# Nanobody substitutions against a Bacillaceae XkdW family protein

Target, an XkdW family protein or possibly one domain of it: MNIALAIMQLFPNAKPMEDFLVMDEGEGQFIAEWHINAPIPTEEELEKAWEEYLANKSEPKPTPEEIIENLEQENEQLKEKIELIQQALDDLILSGGGL

Starting nanobody (VHH): QVQLVESGGGLVQAGGSLRLSCAASGILNDIQETAWYRQDPGKQRALVARISLRSHIYYDDSVKGRFTISRDNAKNTVHLQMNSLKPEDTAVYYCNAANQDYFIMYWGQGTQVTVSS

Predicted starting complex, target first:
Amino acid sequence: MNIALAIMQLFPNAKPMEDFLVMDEGEGQFIAEWHINAPIPTEEELEKAWEEYLANKSEPKPTPEEIIENLEQENEQLKEKIELIQQALDDLILSGGGL
Amino acid sequence: QVQLVESGGGLVQAGGSLRLSCAASGILNDIQETAWYRQDPGKQRALVARISLRSHIYYDDSVKGRFTISRDNAKNTVHLQMNSLKPEDTAVYYCNAANQDYFIMYWGQGTQVTVSS
Repeated sequence: MNIALAIMQLFPNAKPMEDFLVMDEGEGQFIAEWHINAPIPTEEELEKAWEEYLANKSEPKPTPEEIIENLEQENEQLKEKIELIQQALDDLILSGGGL
Repeated sequence: QVQLVESGGGLVQAGGSLRLSCAASGILNDIQETAWYRQDPGKQRALVARISLRSHIYYDDSVKGRFTISRDNAKNTVHLQMNSLKPEDTAVYYCNAANQDYFIMYWGQGTQVTVSS
């Protein structure tokens, strides 16, 4: 069972690593942080949600090539954002931008 | 299922070197994000160094130029080469890893590093 995926089944809008945190320190998974405005699910609720996740699962996983292409695209987008931020900073400096 | 085992800690004199190793056991030959954290007594764990699958590397400012993180994909192992050690580097060092498909943060048991003056 994956507790993080079970939580996302129960709370489809929850963001892992932000709204909750699941850890494994070598002895099994546990909920280390809980920031959802709802009670922490019981083990039975998590097991039921995991079974529902498995029953509904049909999404293909991206291939390694697809993962690489997505990361390269994201890297290029971030480079473009950095250039825009640098240009805005340069414009601010040239306009006397200690304002 | 996934276990991270740290090794290479120990006692060393100031100015000395240690090489920490973190081996992943189980089915994960595709751990994608690994990091080293340290924990001082009574404090929270602090990030020391991180290496991604694409070998993008981060270091905390206090260790830049002294520590080097590296990955051995053939052995599914991550290393932290610790040079020019200082007494301030004394801590328990933890290996941390994540797999992007499962949203679980994995931790090892920790290895003690002690730097004497």

The site comprised target Ala4, Leu5 and Met8 in a helix, a strand from Leu21 to Asp24, and loop residues Asn2, Pro16, Met17, Glu25, Gly26 and Gln29. The nanobody met it with CDR3 and the adjoining framework, pairing its backbone with the target strand through Met105 and Trp107. Numbering is sequential along each chain and follows no antibody scheme.

All structures and effects on binding here are a prediction model's presumably reasonable guesses, and none was measured.

## CDR3 against the helix and strand

Round 1 combined Y102D and I104Q. Binder Tyr102 had made a backbone hydrogen bond to target Asn2, while Ile104 lay against target Asn2, Val22, Met23 and Gln29. The variant was a far poorer predicted binder and had no reliable placement. Putting a polar amide beside Val22 may have been costly, but the two effects could not be separated.

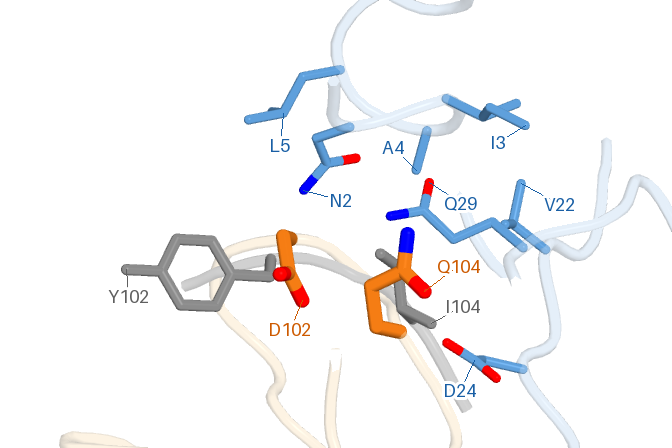
I104Q and Y102D overlaid on the parent's pose near target Asn2, Val22 and Gln29, with old side chains gray, new ones orange and target residues blue. Each close-up shows one of several predicted models, with close polar atoms joined by dashes; a bond that most other predictions lack is treated as absent in the text.

Round 2 tried F103M, replacing a ring that rested on target Leu5, Met8 and Pro16. This was predicted to weaken binding greatly, and the pose became uncertain. Methionine is also nonpolar, so hydrophobicity alone was apparently insufficient.

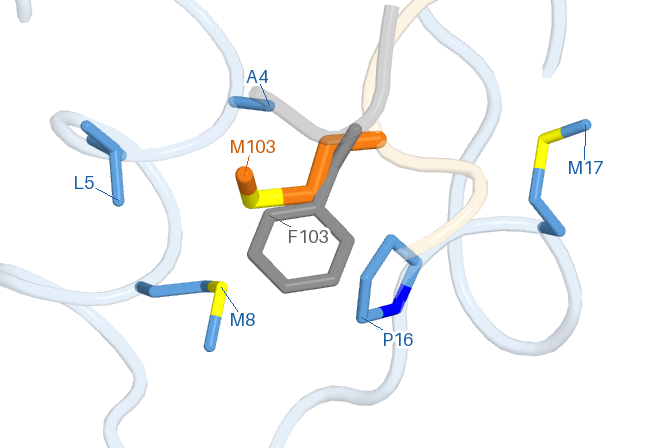
F103M beside target Leu5, Met8 and Pro16.

In round 3, M105R changed a residue that touched target Met17, Leu21 and Met23 and shared backbone hydrogen bonds with Val22 and Asp24. The result was inferior by the score, with no dependable pose. Arginine's charge probably suited this nonpolar patch poorly.

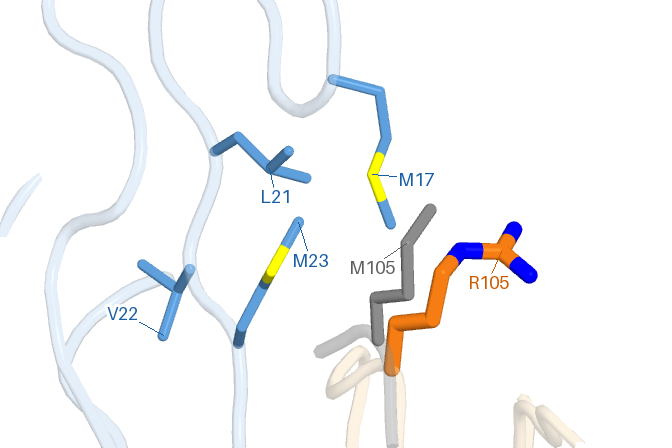
M105R overlaid on the parent's pose near target Met17, Leu21 and Met23.

Round 4 paired Q100I with F103I. Binder Gln100 had only grazed target Ile67, whereas Phe103 covered the patch around target Leu5. Predicted binding was severely impaired, and the complex was left unresolved. Losing the ring was a plausible cause, though neither substitution was tested alone.

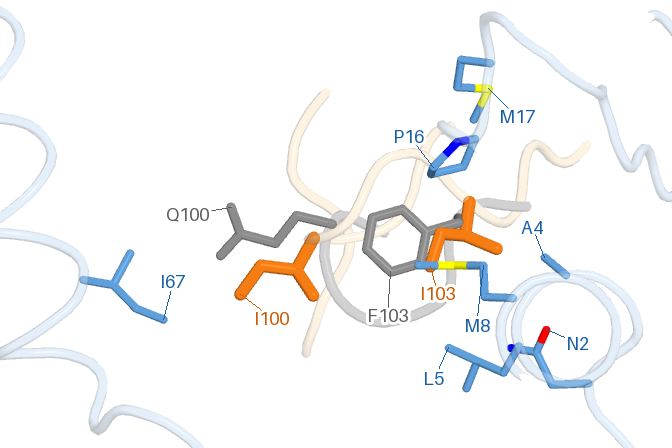
F103I and Q100I overlaid on the parent's pose, with target Leu5, Met8, Pro16 and Ile67.

Round 5, F103A, cut the side chain facing target Leu5, Met8 and Pro16 down to a methyl group. The variant was far inferior by the score and could not be placed with confidence. Alanine presumably gave up packing and offered nothing in exchange.

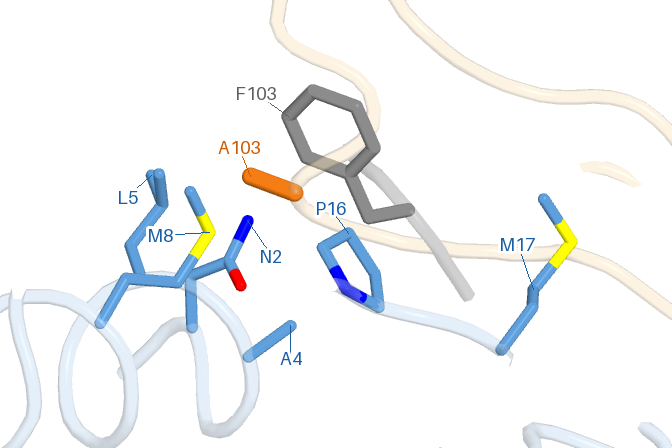
F103A with target Ala4, Leu5, Met8 and Pro16.

Round 6 introduced I104F where isoleucine had met target Asn2, Val22, Met23 and Gln29. A much poorer predicted binder resulted, with no clear pose. The larger, flat ring may not have fitted the space that isoleucine occupied.

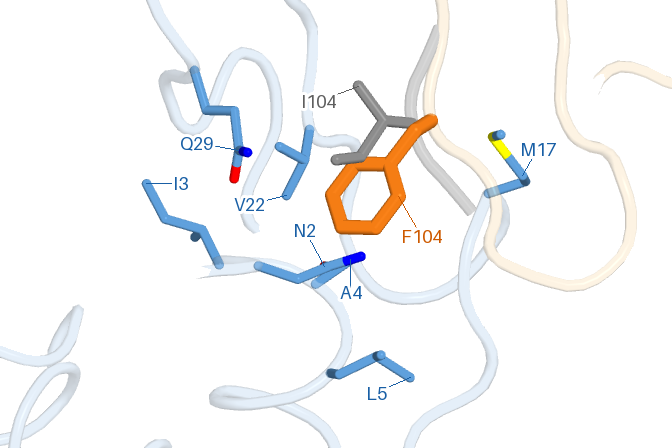
I104F overlaid on the parent's pose near target Asn2, Val22 and Gln29.

In round 7, F103D exchanged the ring on target Leu5, Met8 and Pro16 for a carboxylate. It was predicted to impair binding heavily, and no trustworthy arrangement emerged. Shedding water from a charged group against a nonpolar surface was probably unfavorable.

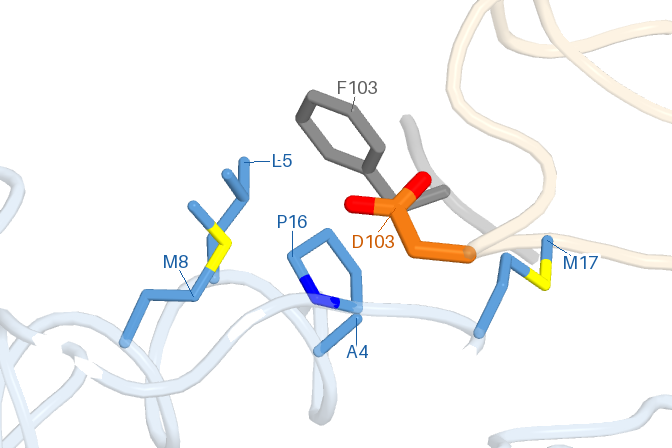
F103D overlaid on the parent's pose beside target Leu5, Met8 and Pro16.

Round 8 enlarged two side chains with F103Y and M105W. Phe103 had faced the target helix and Pro16, and Met105 had lain on target Met17, Leu21 and Met23. The pair made a far poorer predicted binder of uncertain placement. Crowding at either position could have been responsible.

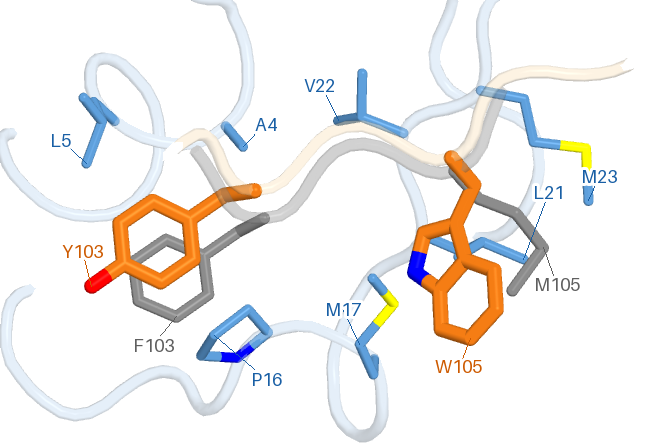
M105W and F103Y overlaid on the parent's pose near target Leu5, Pro16, Leu21 and Met23.

## Contacts around target Asn2, Asp24 and Glu25

Round 9 applied Q32S and Y102E to the starting design, which was still the parent. Gln32 in CDR1 had no persistent target contact, and Tyr102 had its backbone hydrogen bond to target Asn2. The variant was a better predicted binder and became the parent. Glu102 kept that bond, Ser32 stayed out of steady contact, and binder Arg45 gained a salt bridge to target Glu25. The benefit may have been indirect and could not be assigned to either substitution.

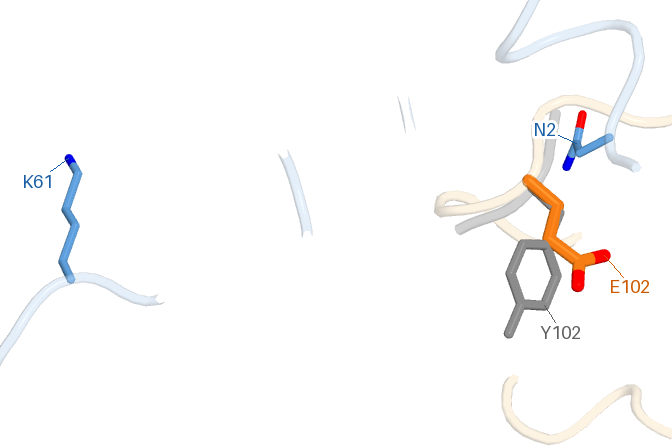
Y102E with target Asn2 and Lys61.

Round 10 combined I104Q, at the isoleucine lying between target Asn2 and the strand, with Y106H, at a tyrosine that leaned on target Asp24. Together they were predicted to weaken binding sharply, leaving no reliable pose. Both variants carrying Gln104 had thus fared badly, which cast suspicion on it without isolating it.

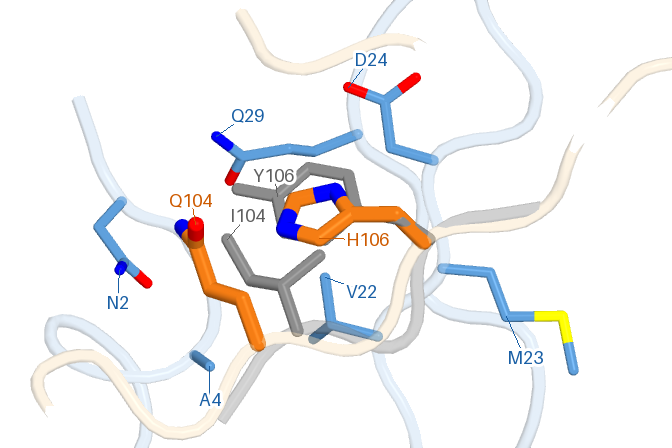
I104Q and Y106H overlaid on the parent's pose near target Asn2, Val22, Asp24 and Gln29.

In round 11, F103L and I104E altered the neighbors that touched the target helix and the surface around target Asn2 and Gln29. This design was far inferior by the score, and its orientation was unsettled. A smaller side chain at 103, a partly buried charge at 104, or both may have contributed.

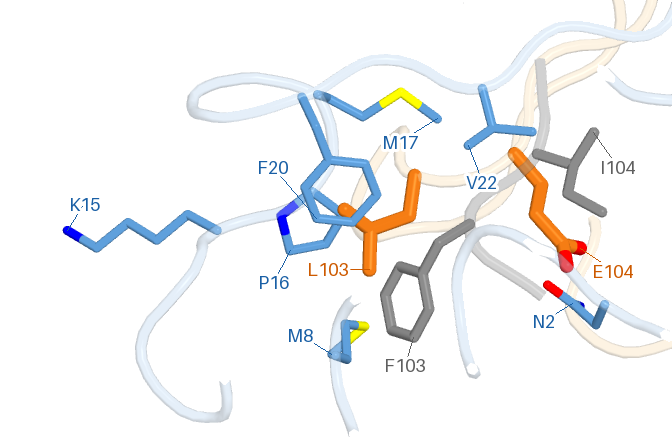
I104E and F103L overlaid on the parent's pose near target Asn2, Met8, Pro16 and Val22.

Round 12 tested F103T, putting a small hydroxyl-bearing residue in place of the ring on target Leu5, Met8 and Pro16. Predicted binding was about unchanged, and the parent was kept. Thr103 hydrogen-bonded to target Asn2 and nestled against Ala4 and Pro16. The binder lost its Arg45 salt bridge, its Glu102 backbone bond and the contact of Ile104 with target Met23. Threonine's different contacts seemed to compensate, so a ring was not indispensable, although the other single substitutions here had been made on an earlier parent.

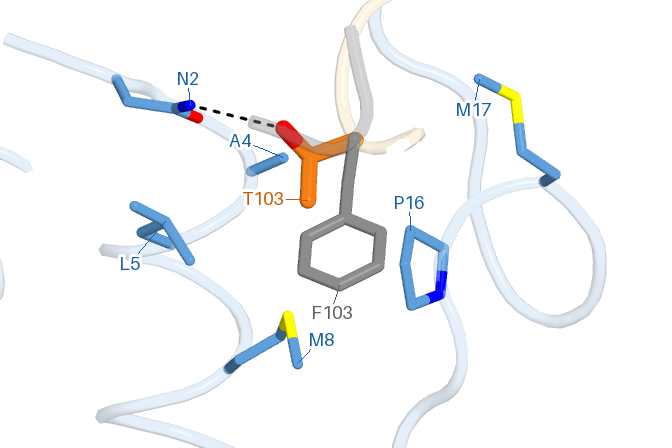
F103T among target Asn2, Ala4, Leu5 and Pro16.

Round 13 made Y106R, replacing the tyrosine against target Asp24. The substitution was predicted to impair binding. Despite its opposite charge, Arg106 scarcely reached Asp24, and both the Arg45 salt bridge and the backbone bond from binder Trp107 to Asp24 disappeared. Binder Glu33 and Phe103 gained contact with target Met17, which apparently did not offset the loosening at the end of the strand.

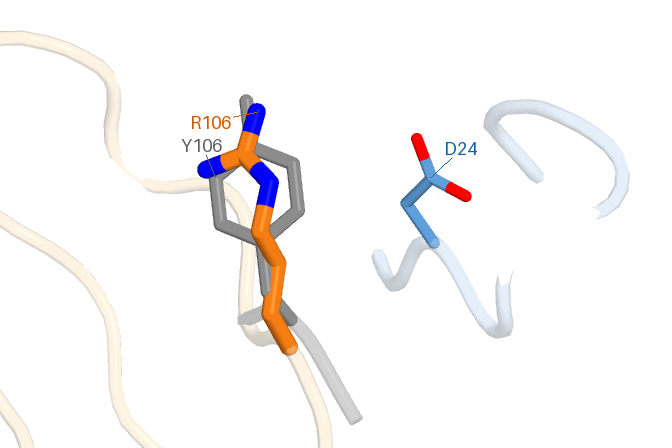
Y106R next to target Asp24.

## CDR3 positions 99 and 100

Round 14 brought together H56G in CDR2 and Q100Y in CDR3. Neither old residue had touched the target consistently in the parent. The variant was superior by the score, and both substitutions were carried forward. Neither new residue made steady contact either, so the contacts did not explain the gain.

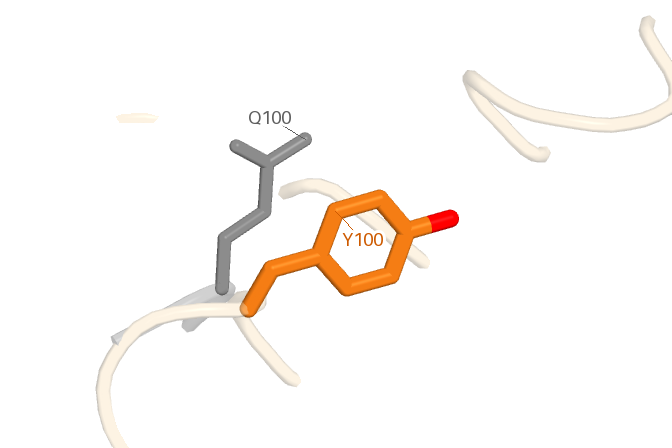
Q100Y, with no target residue close enough to draw.

In round 15, N99D changed an asparagine that had no lasting contact with the target. It was predicted to strengthen binding, and this variant became the parent. Asp99 only brushed target Met17, but binder Tyr100 now settled against that methionine. Aspartate may have favored a loop shape that brought the neighboring ring into place.

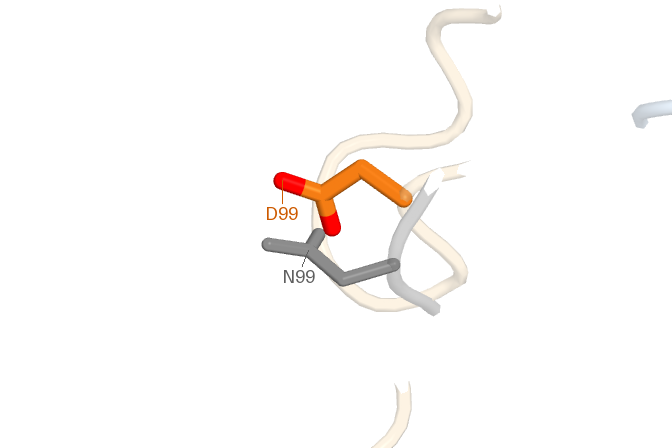
N99D, with no target residue within drawing range.

Round 16, Y100V, replaced the ring resting on target Met17 with a short, branched side chain. The outcome was a far poorer predicted binder. Val100 had no stable target contact and the nanobody shifted position, suggesting that tyrosine had helped hold this parent's pose.

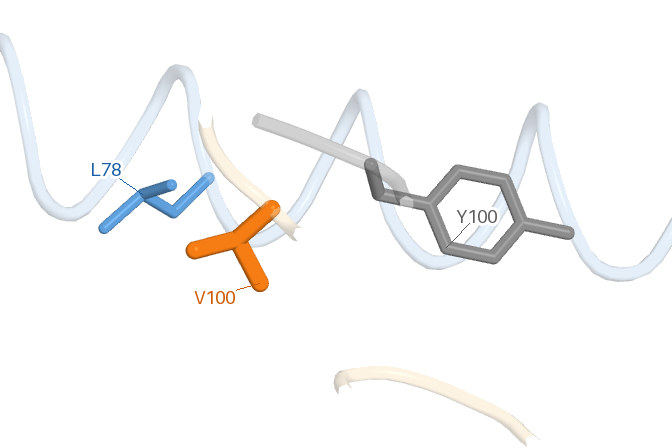
Y100V with target Leu78, the parent overlaid on the variant's pose.

Round 17 combined Y100D and Y106L, replacing the tyrosines on target Met17 and Asp24, respectively. Binding was predicted to weaken greatly, and no convincing pose remained. Loss of either ring's packing could have mattered, and their shares were unknown.

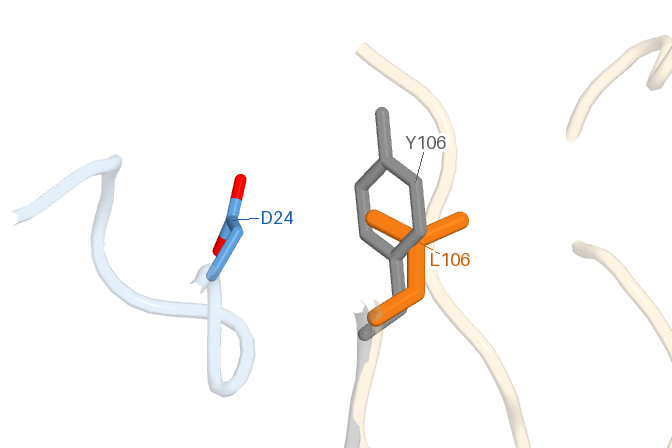
Y106L beside target Asp24.

## The whole interface

The best design came from round 15 and carried Q32S, H56G, N99D, Q100Y and Y102E. It was a far better predicted binder than the start, with a confidently modelled interface.

Its sequence: QVQLVESGGGLVQAGGSLRLSCAASGILNDISETAWYRQDPGKQRALVARISLRSGIYYDDSVKGRFTISRDNAKNTVHLQMNSLKPEDTAVYYCNAADYDEFIMYWGQGTQVTVSS

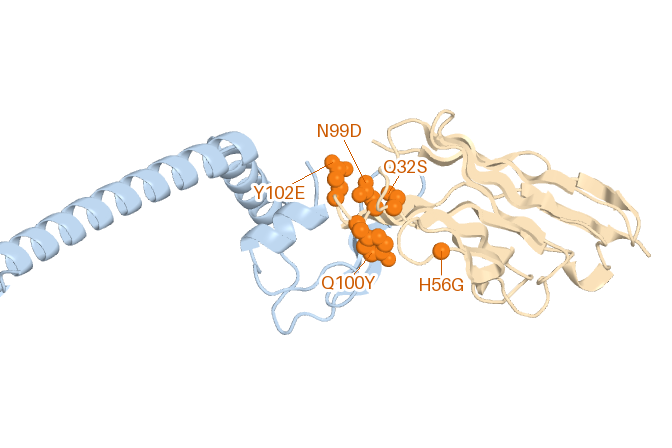
The final complex, with the target pale blue, the binder pale orange and side chains that differ from the start as orange spheres.

The predictions favored preserving the binder's core from 103 to 107, including the backbone pairing of Met105 and Trp107 with the target strand. Beside it, Gln109 hydrogen-bonded to the backbone of target Glu25. Position 103 suited phenylalanine on target Leu5, Met8 and Pro16, and threonine was the only tested replacement that kept pace. The preferred neighbors were a branched aliphatic Ile104 against target Asn2 and Gln29, a flexible nonpolar Met105 on Leu21 and Met23, and an aromatic Tyr106 on Asp24.

The predicted gains came from outside that core: Asp99 alongside an aromatic Tyr100 that reached target Met17, and Glu102, which kept the backbone bond to target Asn2. Of the retained substitutions, only N99D was introduced alone. The predictions argued against methionine, alanine or aspartate at 103, phenylalanine at 104, arginine at 105 or 106, and shrinking Tyr100 once it had engaged the target. Polar residues at 104 also looked unfavorable, though they were tried only alongside other substitutions.